Designing a nanobody against MJ0127

An asparagine sits in a loop between two helices of MJ0127, a putative RNase from Methanocaldococcus jannaschii, with its backbone free to pair with another protein's. The helices on either side carry nonpolar side chains bordered by charged ones, and this is the surface our nanobody covers.

Target sequence: MPKKDVRAFLYDILENMKDIIDFTNDMTFDEFLKDKKTQKAVIRSLEVIGEAVKNLPEDFINKYPQVPWKGMARLRDKLIHHYFGINYEIIWDIVINKVPNDIKEIEEIIKDIEGEDENSI

Starting nanobody: EVQLVESGGGVVQPGGSLRLSCAASGFTLGNYAMYWYRQAAGIERELIASINTGGKGPYVKSVKGRFTISRDNSENTMYLQMNSLRAEDTGLYYCAKLRGDPWDLVFYPRDEAYYWGQGTLVTVSS

This is the structural model for those sequences.
Amino acid sequence: MPKKDVRAFLYDILENMKDIIDFTNDMTFDEFLKDKKTQKAVIRSLEVIGEAVKNLPEDFINKYPQVPWKGMARLRDKLIHHYFGINYEIIWDIVINKVPNDIKEIEEIIKDIEGEDENSI
Amino acid sequence: EVQLVESGGGVVQPGGSLRLSCAASGFTLGNYAMYWYRQAAGIERELIASINTGGKGPYVKSVKGRFTISRDNSENTMYLQMNSLRAEDTGLYYCAKLRGDPWDLVFYPRDEAYYWGQGTLVTVSS
């Protein structure tokens, strides 16, 4: 897979992570538990993230182990087959405690890749 | 071995204050998100507050403005300062830490997703 295709997937991942932050901004956990629309939007964003990760080459994933790529892909696979039994306490933990750091890591990866592309021309 | 030990529970009158502690061992508390849950008698436990690695975290509406979560990384201890206590705050209070990466835990039962302490009892009565 060319590096240009990898960046497209990384931008998709990043935008959906930022959407999750926007959807849940200023929300409490008990508000999240009652807000079915926000829950569905967050779940959909997590599905898109995991789908995009599944298109990343294995050697790329291995180069940047600081991002839990395989966990994201596994979550997507479970979400599309299991609409019941979602633990929204764990979804909330992902939103509050994981996504902000993963955004920073992916932004750094994109800068690293864009520097390589400038030098390969 | 991961261990969590809650303390500081007791009997208090409505309007009173308590400070709960969660002493952690087997891991560096400041490197992980941490949680406070409470459980009223015969009812499912509920998440009431969390604190992320940056020292901030959300509260449920029923405790927001009355409870404050904090931690002291030098003591490897998390705290819950509870002010303006009400009868409905009566229950067993647990601290918790996720057993692994939350990306793998979304379909785990609540009791299987966390390490739990034994809990500390808070009774608010006149």

The asparagine is target Asn87, numbering each chain sequentially rather than by an antibody scheme. At the start, the binder's CDR3 loop hydrogen-bonds to it through the backbones of Val106 and Tyr108, while binder Trp103 lies against the helices nearby. Each step edits the baseline, the best binder so far. The structures and outcomes all come from computer predictions of the interface, not from laboratory measurements.

Step 1. What do P58Y, W103Y and F107D do together? Prediction: they are expected to enhance affinity, and all three enter the baseline. Binder Tyr103 keeps most of the tryptophan's contacts, including target Met72, Leu75 and Ile94; it loses Leu46 but reaches Lys98 and hydrogen-bonds to Asp102. Binder Asp107 trades the phenylalanine's broad packing for a salt bridge to target Lys78, and Tyr58 meets target Ile96, as proline did. The new polar pairings may help, but no edit can be credited alone.

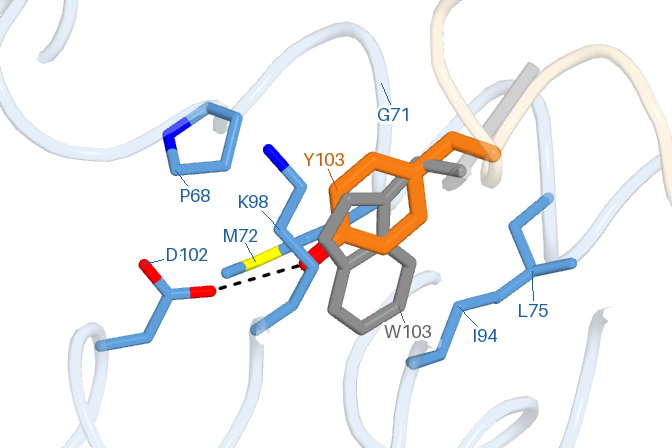
W103Y, with the old side chain in gray, the new one in orange and target residues, including Met72, Leu75 and Asp102, in blue. These views use one predicted model apiece and draw its polar contacts as dashes; the discussion ignores those that don't recur across predictions.

Step 2. How about Y58M, P109T and A113I? Prediction: affinity is expected to stay about the same, so the baseline stands. Binder Met58 still rests on target Ile96, and Thr109, like the proline, only grazes target Asn87. Binder Ile113 makes fuller contact with target Ile90 than alanine, with no net benefit in this combination.

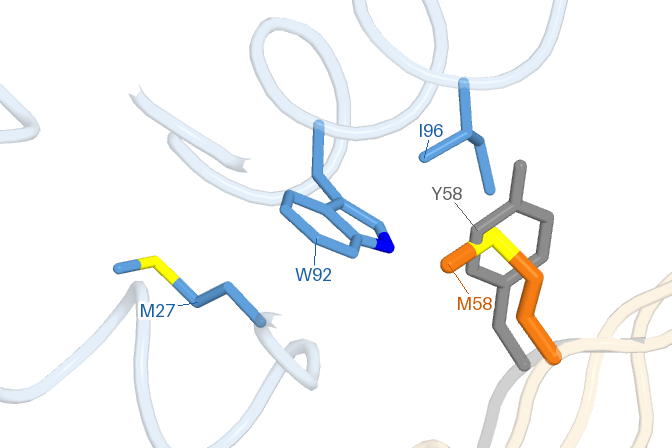
Y58M beside target Met27, Trp92 and Ile96.

Step 3. What does A33S do? Prediction: no real change in affinity is expected, and the edit is not kept. This CDR1 position exchanges packing against target Asn97 for a hydrogen bond to target Asp93, plausibly an even trade.

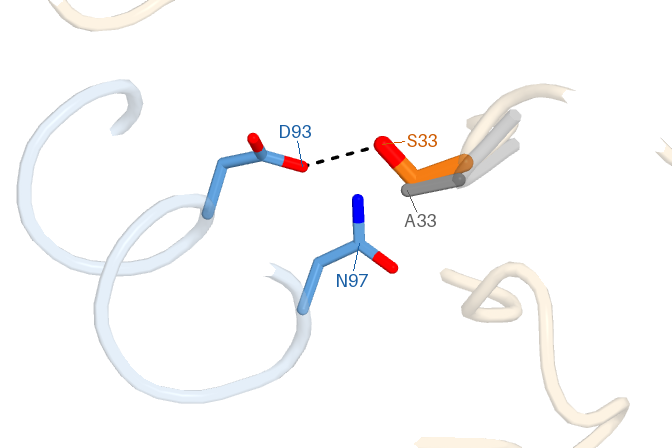
A33S with target Asp93 and Asn97.

Step 4. What follows from Y58I, L98P and P102S? Prediction: the set is expected to reduce affinity sharply. The binder can no longer be placed reliably on the target. In the baseline, binder Leu98 touches target Ile90 and Asp93, and binder Pro102 touches target Asp93, Ile94 and Lys98. Proline restricts the backbone, so adding one and removing another may reshape CDR3.

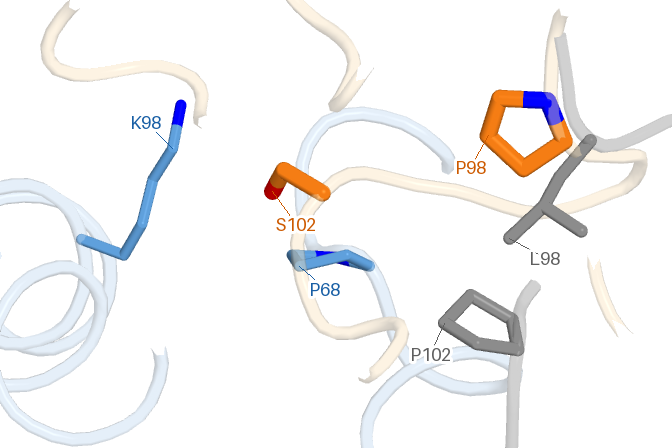
P102S and L98P near target Pro68 and Lys98, with the old binder overlaid on the new pose.

Step 5. Where do L29I, Y58D and D107L lead? Prediction: expected affinity holds roughly level, and the baseline is unchanged. Binder Leu107 gives up the salt bridge but lies against target Lys78 and Ile86, while binder Asp104 picks up a bridge to that lysine, perhaps compensating. Binder Asp58 adds a hydrogen bond to target Trp92, and binder position 29 has no lasting contact either way.

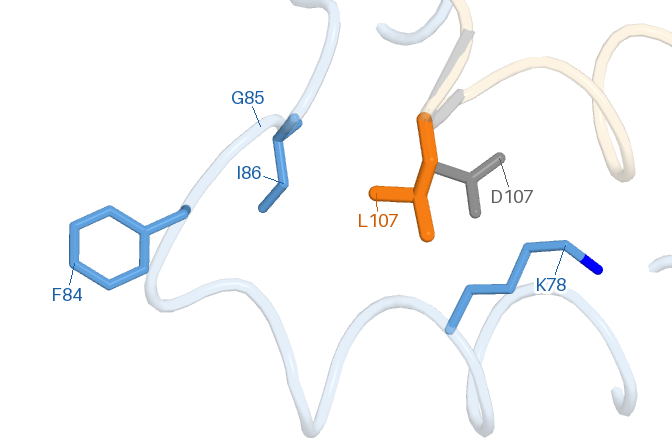
D107L among target Lys78, Phe84, Gly85 and Ile86.

Step 6. What happens with Y58W and Y59H? Prediction: this CDR2 pair is expected to reduce affinity. Local contacts do not explain it: binder Trp58 still meets target Ile96, and position 59 still just brushes target Thr28. Binder Val60 and Lys61 lose contacts with target Asp30, though Lys61 also did so in step 5 without a net cost.

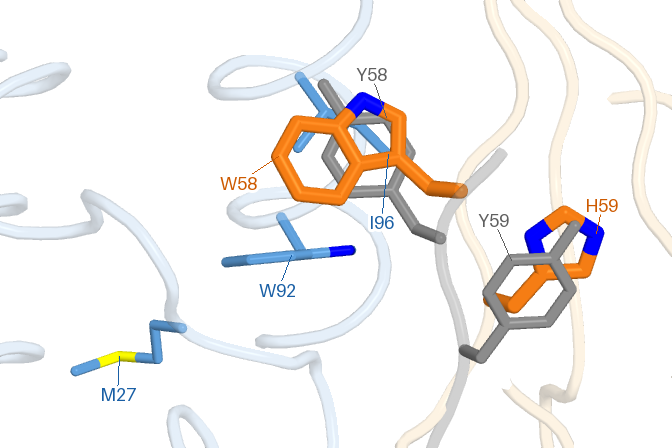
Y58W and Y59H with target Met27, Trp92 and Ile96.

Step 7. How do Y58F and P102L fare? Prediction: a large reduction in affinity is expected. Both side chains keep their predecessors' partners, but binder Tyr35 loses its hydrogen bond to target Asp93, and binder Leu98 loses touch with the same residue. Leucine may fit or shape the loop less well than proline, although this pair cannot separate the two edits.

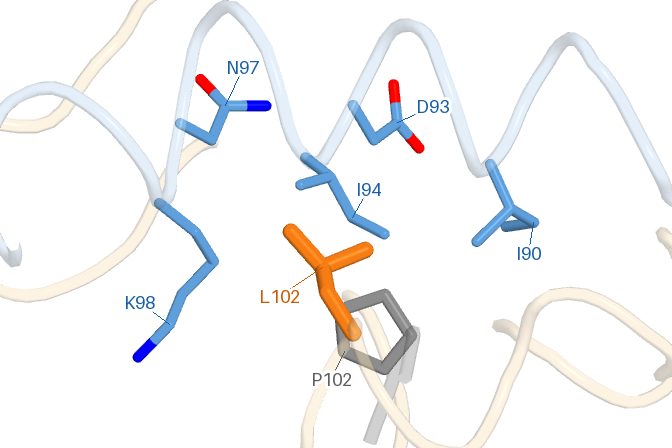
P102L with target Asp93, Ile94, Asn97 and Lys98.

Step 8. What about D104F, L105A and Y108L? Prediction: together they are expected to reduce affinity. Binder Phe104 touches target Gly71 and Arg74 and bonds to the arginine through its backbone, but cannot make the aspartate's salt bridge. Binder Ala105 scarcely reaches target Ile90, which leucine covered. Either loss could matter, whereas binder Leu108 preserves the backbone bond to target Asn87.

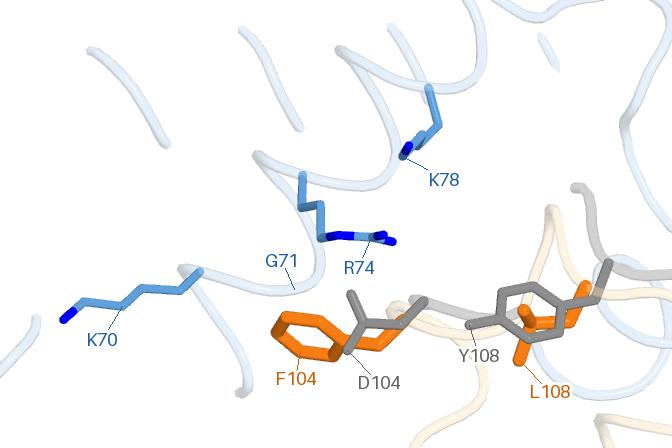
D104F and Y108L with target Gly71, Arg74 and Lys78.

Step 9. What comes of Y58W, P102D and V106D? Prediction: they are expected to reduce affinity greatly, and no dependable binding arrangement emerges. In the baseline, binder Val106 nestles among target Leu75, Lys78, Ile90 and Ile91, and binder Pro102 lies by target Asp93 and Ile94. Burying carboxylates in such places, one beside another acid, is probably costly.

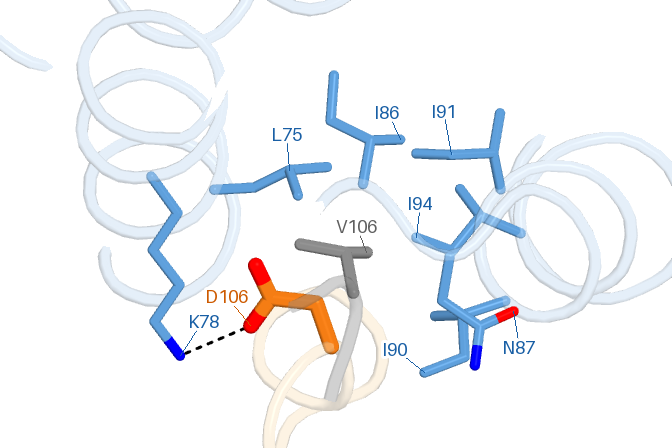
V106D with target Leu75, Asn87, Ile90 and Ile91.

Step 10. How does the binder respond to L98Y, D104A and V106S? Prediction: affinity is expected to fall steeply. The modelled complex is too uncertain to read new contacts from. The edits enlarge a residue next to target Ile90, remove a charge paired with target Arg74 and put a small polar group in a nonpolar site, and any of these could contribute.

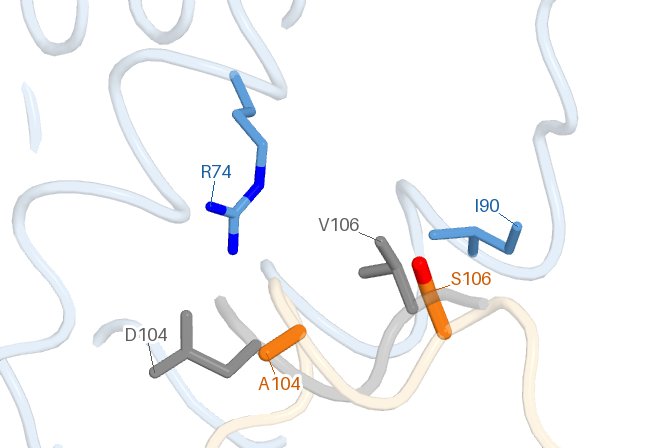
V106S and D104A with target Arg74 and Ile90, the old binder superimposed on the new pose.

Step 11. What is the effect of Y103I and L105M? Prediction: reduced affinity is expected. Binder Ile103 retains target Gly71, Leu75 and Lys98 but loses Pro68, Met72, Ile94 and the bond to Asp102. Binder Met105 touches target Ile90 as leucine did, so the missing ring at 103 is the likelier cause.

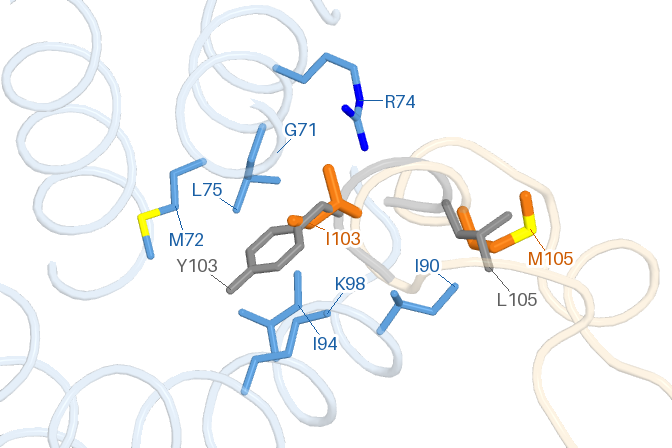
Y103I and L105M with target Met72, Leu75, Ile90 and Ile94.

Step 12. What do V106I and Y108K do? Prediction: the pair is expected to enhance affinity, and both join the baseline. Binder Ile106 has the same target partners as valine, and both edited positions keep their backbone bonds to target Asn87. Isoleucine's extra carbon may fill the nonpolar space more snugly, but the lysine could also contribute. Binder Asp101 gains a salt bridge to target Arg74, though this also appears in steps that bring no gain.

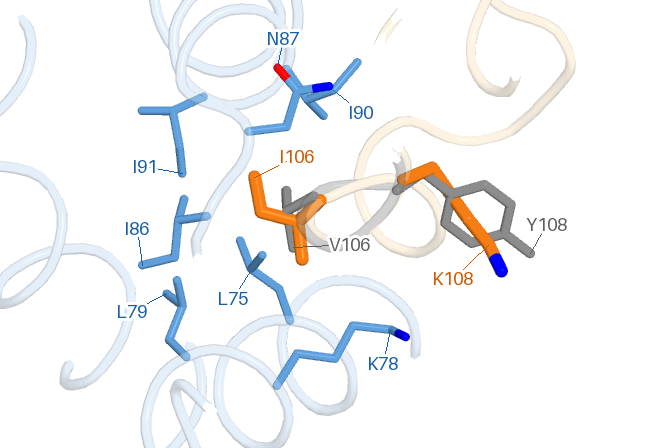
V106I and Y108K with target Leu75, Asn87, Ile90 and Ile91.

Step 13. How does P102H fare? Prediction: this one edit is expected to reduce affinity severely. Binder His102 keeps contact with target Ile94 and Lys98 and even adds a hydrogen bond to target Asp93, yet binder Asn52 and Thr53 lose contacts with target Asn97. Compact, rigid proline may let both CDR2 and CDR3 settle onto the helix, something an extra hydrogen bond cannot replace.

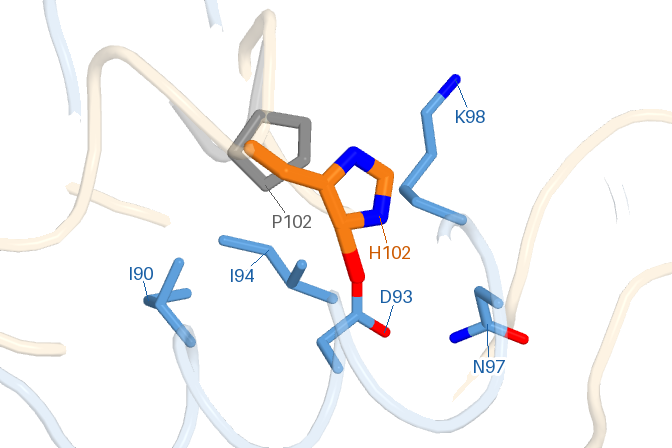
P102H beside target Asp93, Ile94, Asn97 and Lys98.

Step 14. What happens with T53H and D104W? Prediction: they are expected to reduce affinity. Binder His53 keeps the backbone bond to target Asn97 but loses threonine's side-chain bond. Binder Trp104 leans on target Gly71 and Arg74 in place of a salt bridge. The arginine also loses binder Asp101 while gaining binder Asp107. As in step 8, a ring seems a poor substitute for the acid, though again it arrives with company.

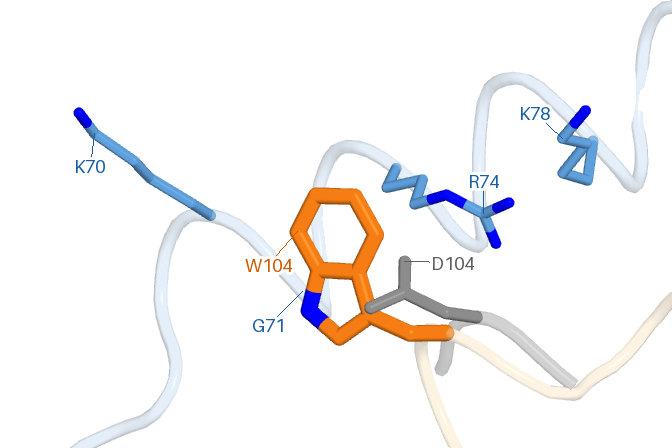
D104W with target Lys70, Gly71, Arg74 and Lys78.

Step 15. Where do P102L and K108H lead? Prediction: expected affinity is much reduced. Binder Leu102 adds target Ile90 and Asp93 to the proline's contacts, while binder Leu105 loses that isoleucine. Binder His108 maintains the backbone bond to target Asn87. Given steps 7 and 13, replacing the proline is the main suspect.

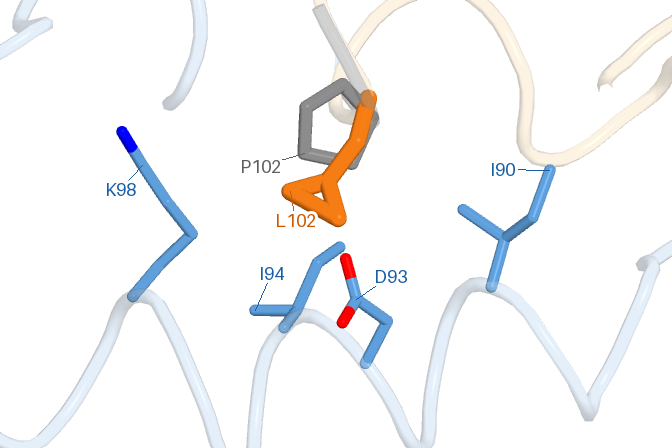
P102L with target Ile90, Asp93, Ile94 and Lys98.

Step 16. What about Y103I, I106V and A113M? Prediction: the combination is expected to reduce affinity. Binder Ile103 again misses target Pro68, Met72 and Ile94, and Val106 here falls short of target Leu75. Binder Met113 gains packing on target Asn87, Glu89 and Ile90, but neighboring binder Tyr114 loses its contact with the isoleucine. Added contact at the edge apparently fails to offset losses in the center.

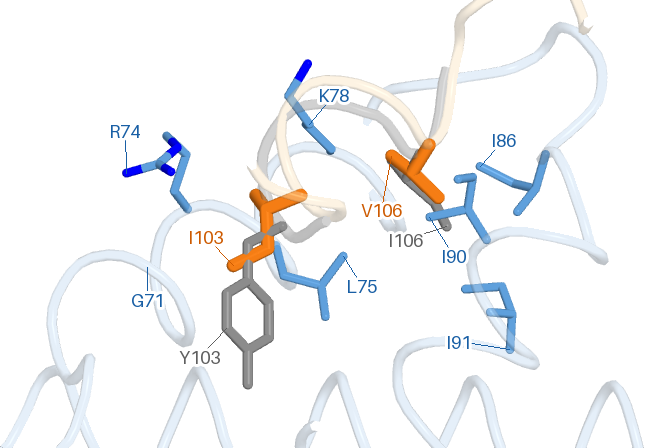
Y103I and I106V with target Gly71, Leu75, Ile90 and Ile91.

Step 17. What does Y103F do? Prediction: it is expected to enhance affinity slightly, and it is kept. Binder Phe103 retains the packing against target Pro68, Gly71, Met72, Leu75, Ile94 and Lys98 without the hydrogen bond to target Asp102. This suggests that the ring does the work, and that the hydroxyl's bond may not repay the cost of leaving water.

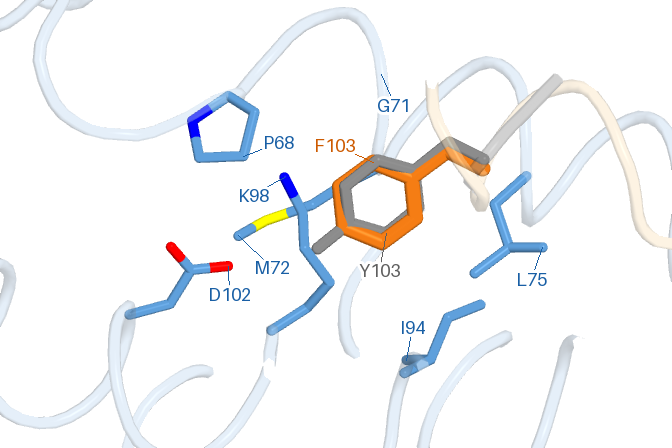
Y103F among target Pro68, Met72, Leu75, Ile94 and Asp102.

The best design overall carries P58Y, W103F, V106I, F107D and Y108K, which together are expected to enhance affinity greatly over the start.

Final nanobody: EVQLVESGGGVVQPGGSLRLSCAASGFTLGNYAMYWYRQAAGIERELIASINTGGKGYYVKSVKGRFTISRDNSENTMYLQMNSLRAEDTGLYYCAKLRGDPFDLIDKPRDEAYYWGQGTLVTVSS

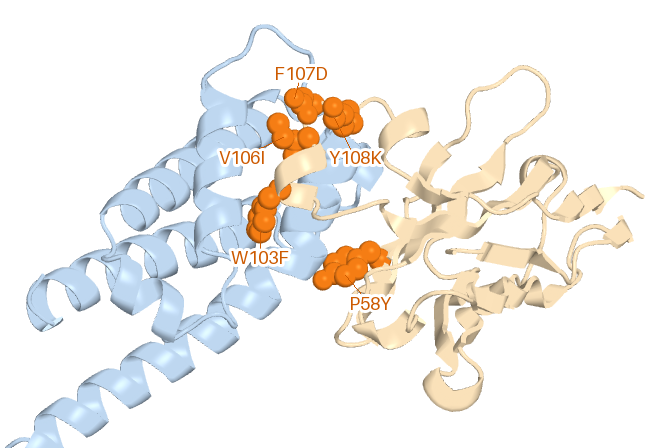
The whole final complex, with the target in pale blue, the binder in pale orange and side chains that differ from the start as orange spheres.

So what does this target want? The predictions favor a CDR3 with proline at 102, an aromatic ring at 103 and a branched nonpolar residue at 106, together covering target Leu75, Ile90, Ile91 and Ile94. Phenylalanine has a small edge over tyrosine at 103, and isoleucine at 106 does best, with its gain shared with Lys108. Binder positions 106 and 108 hold target Asn87 through their backbones.

Around that core, the favored designs pair binder Asp104 with target Arg74, binder Thr53 with target Asn97, and binder Tyr35 with target Asp93. Binder Asp107 meets target Lys78, though positions 107 and 58 both appear to allow some alternatives. The predictions argue most clearly against replacing binder Pro102. On the evidence of combined edits, they also discourage losing the ring at 103 or the acid at 104, and putting a polar or charged side chain at 106.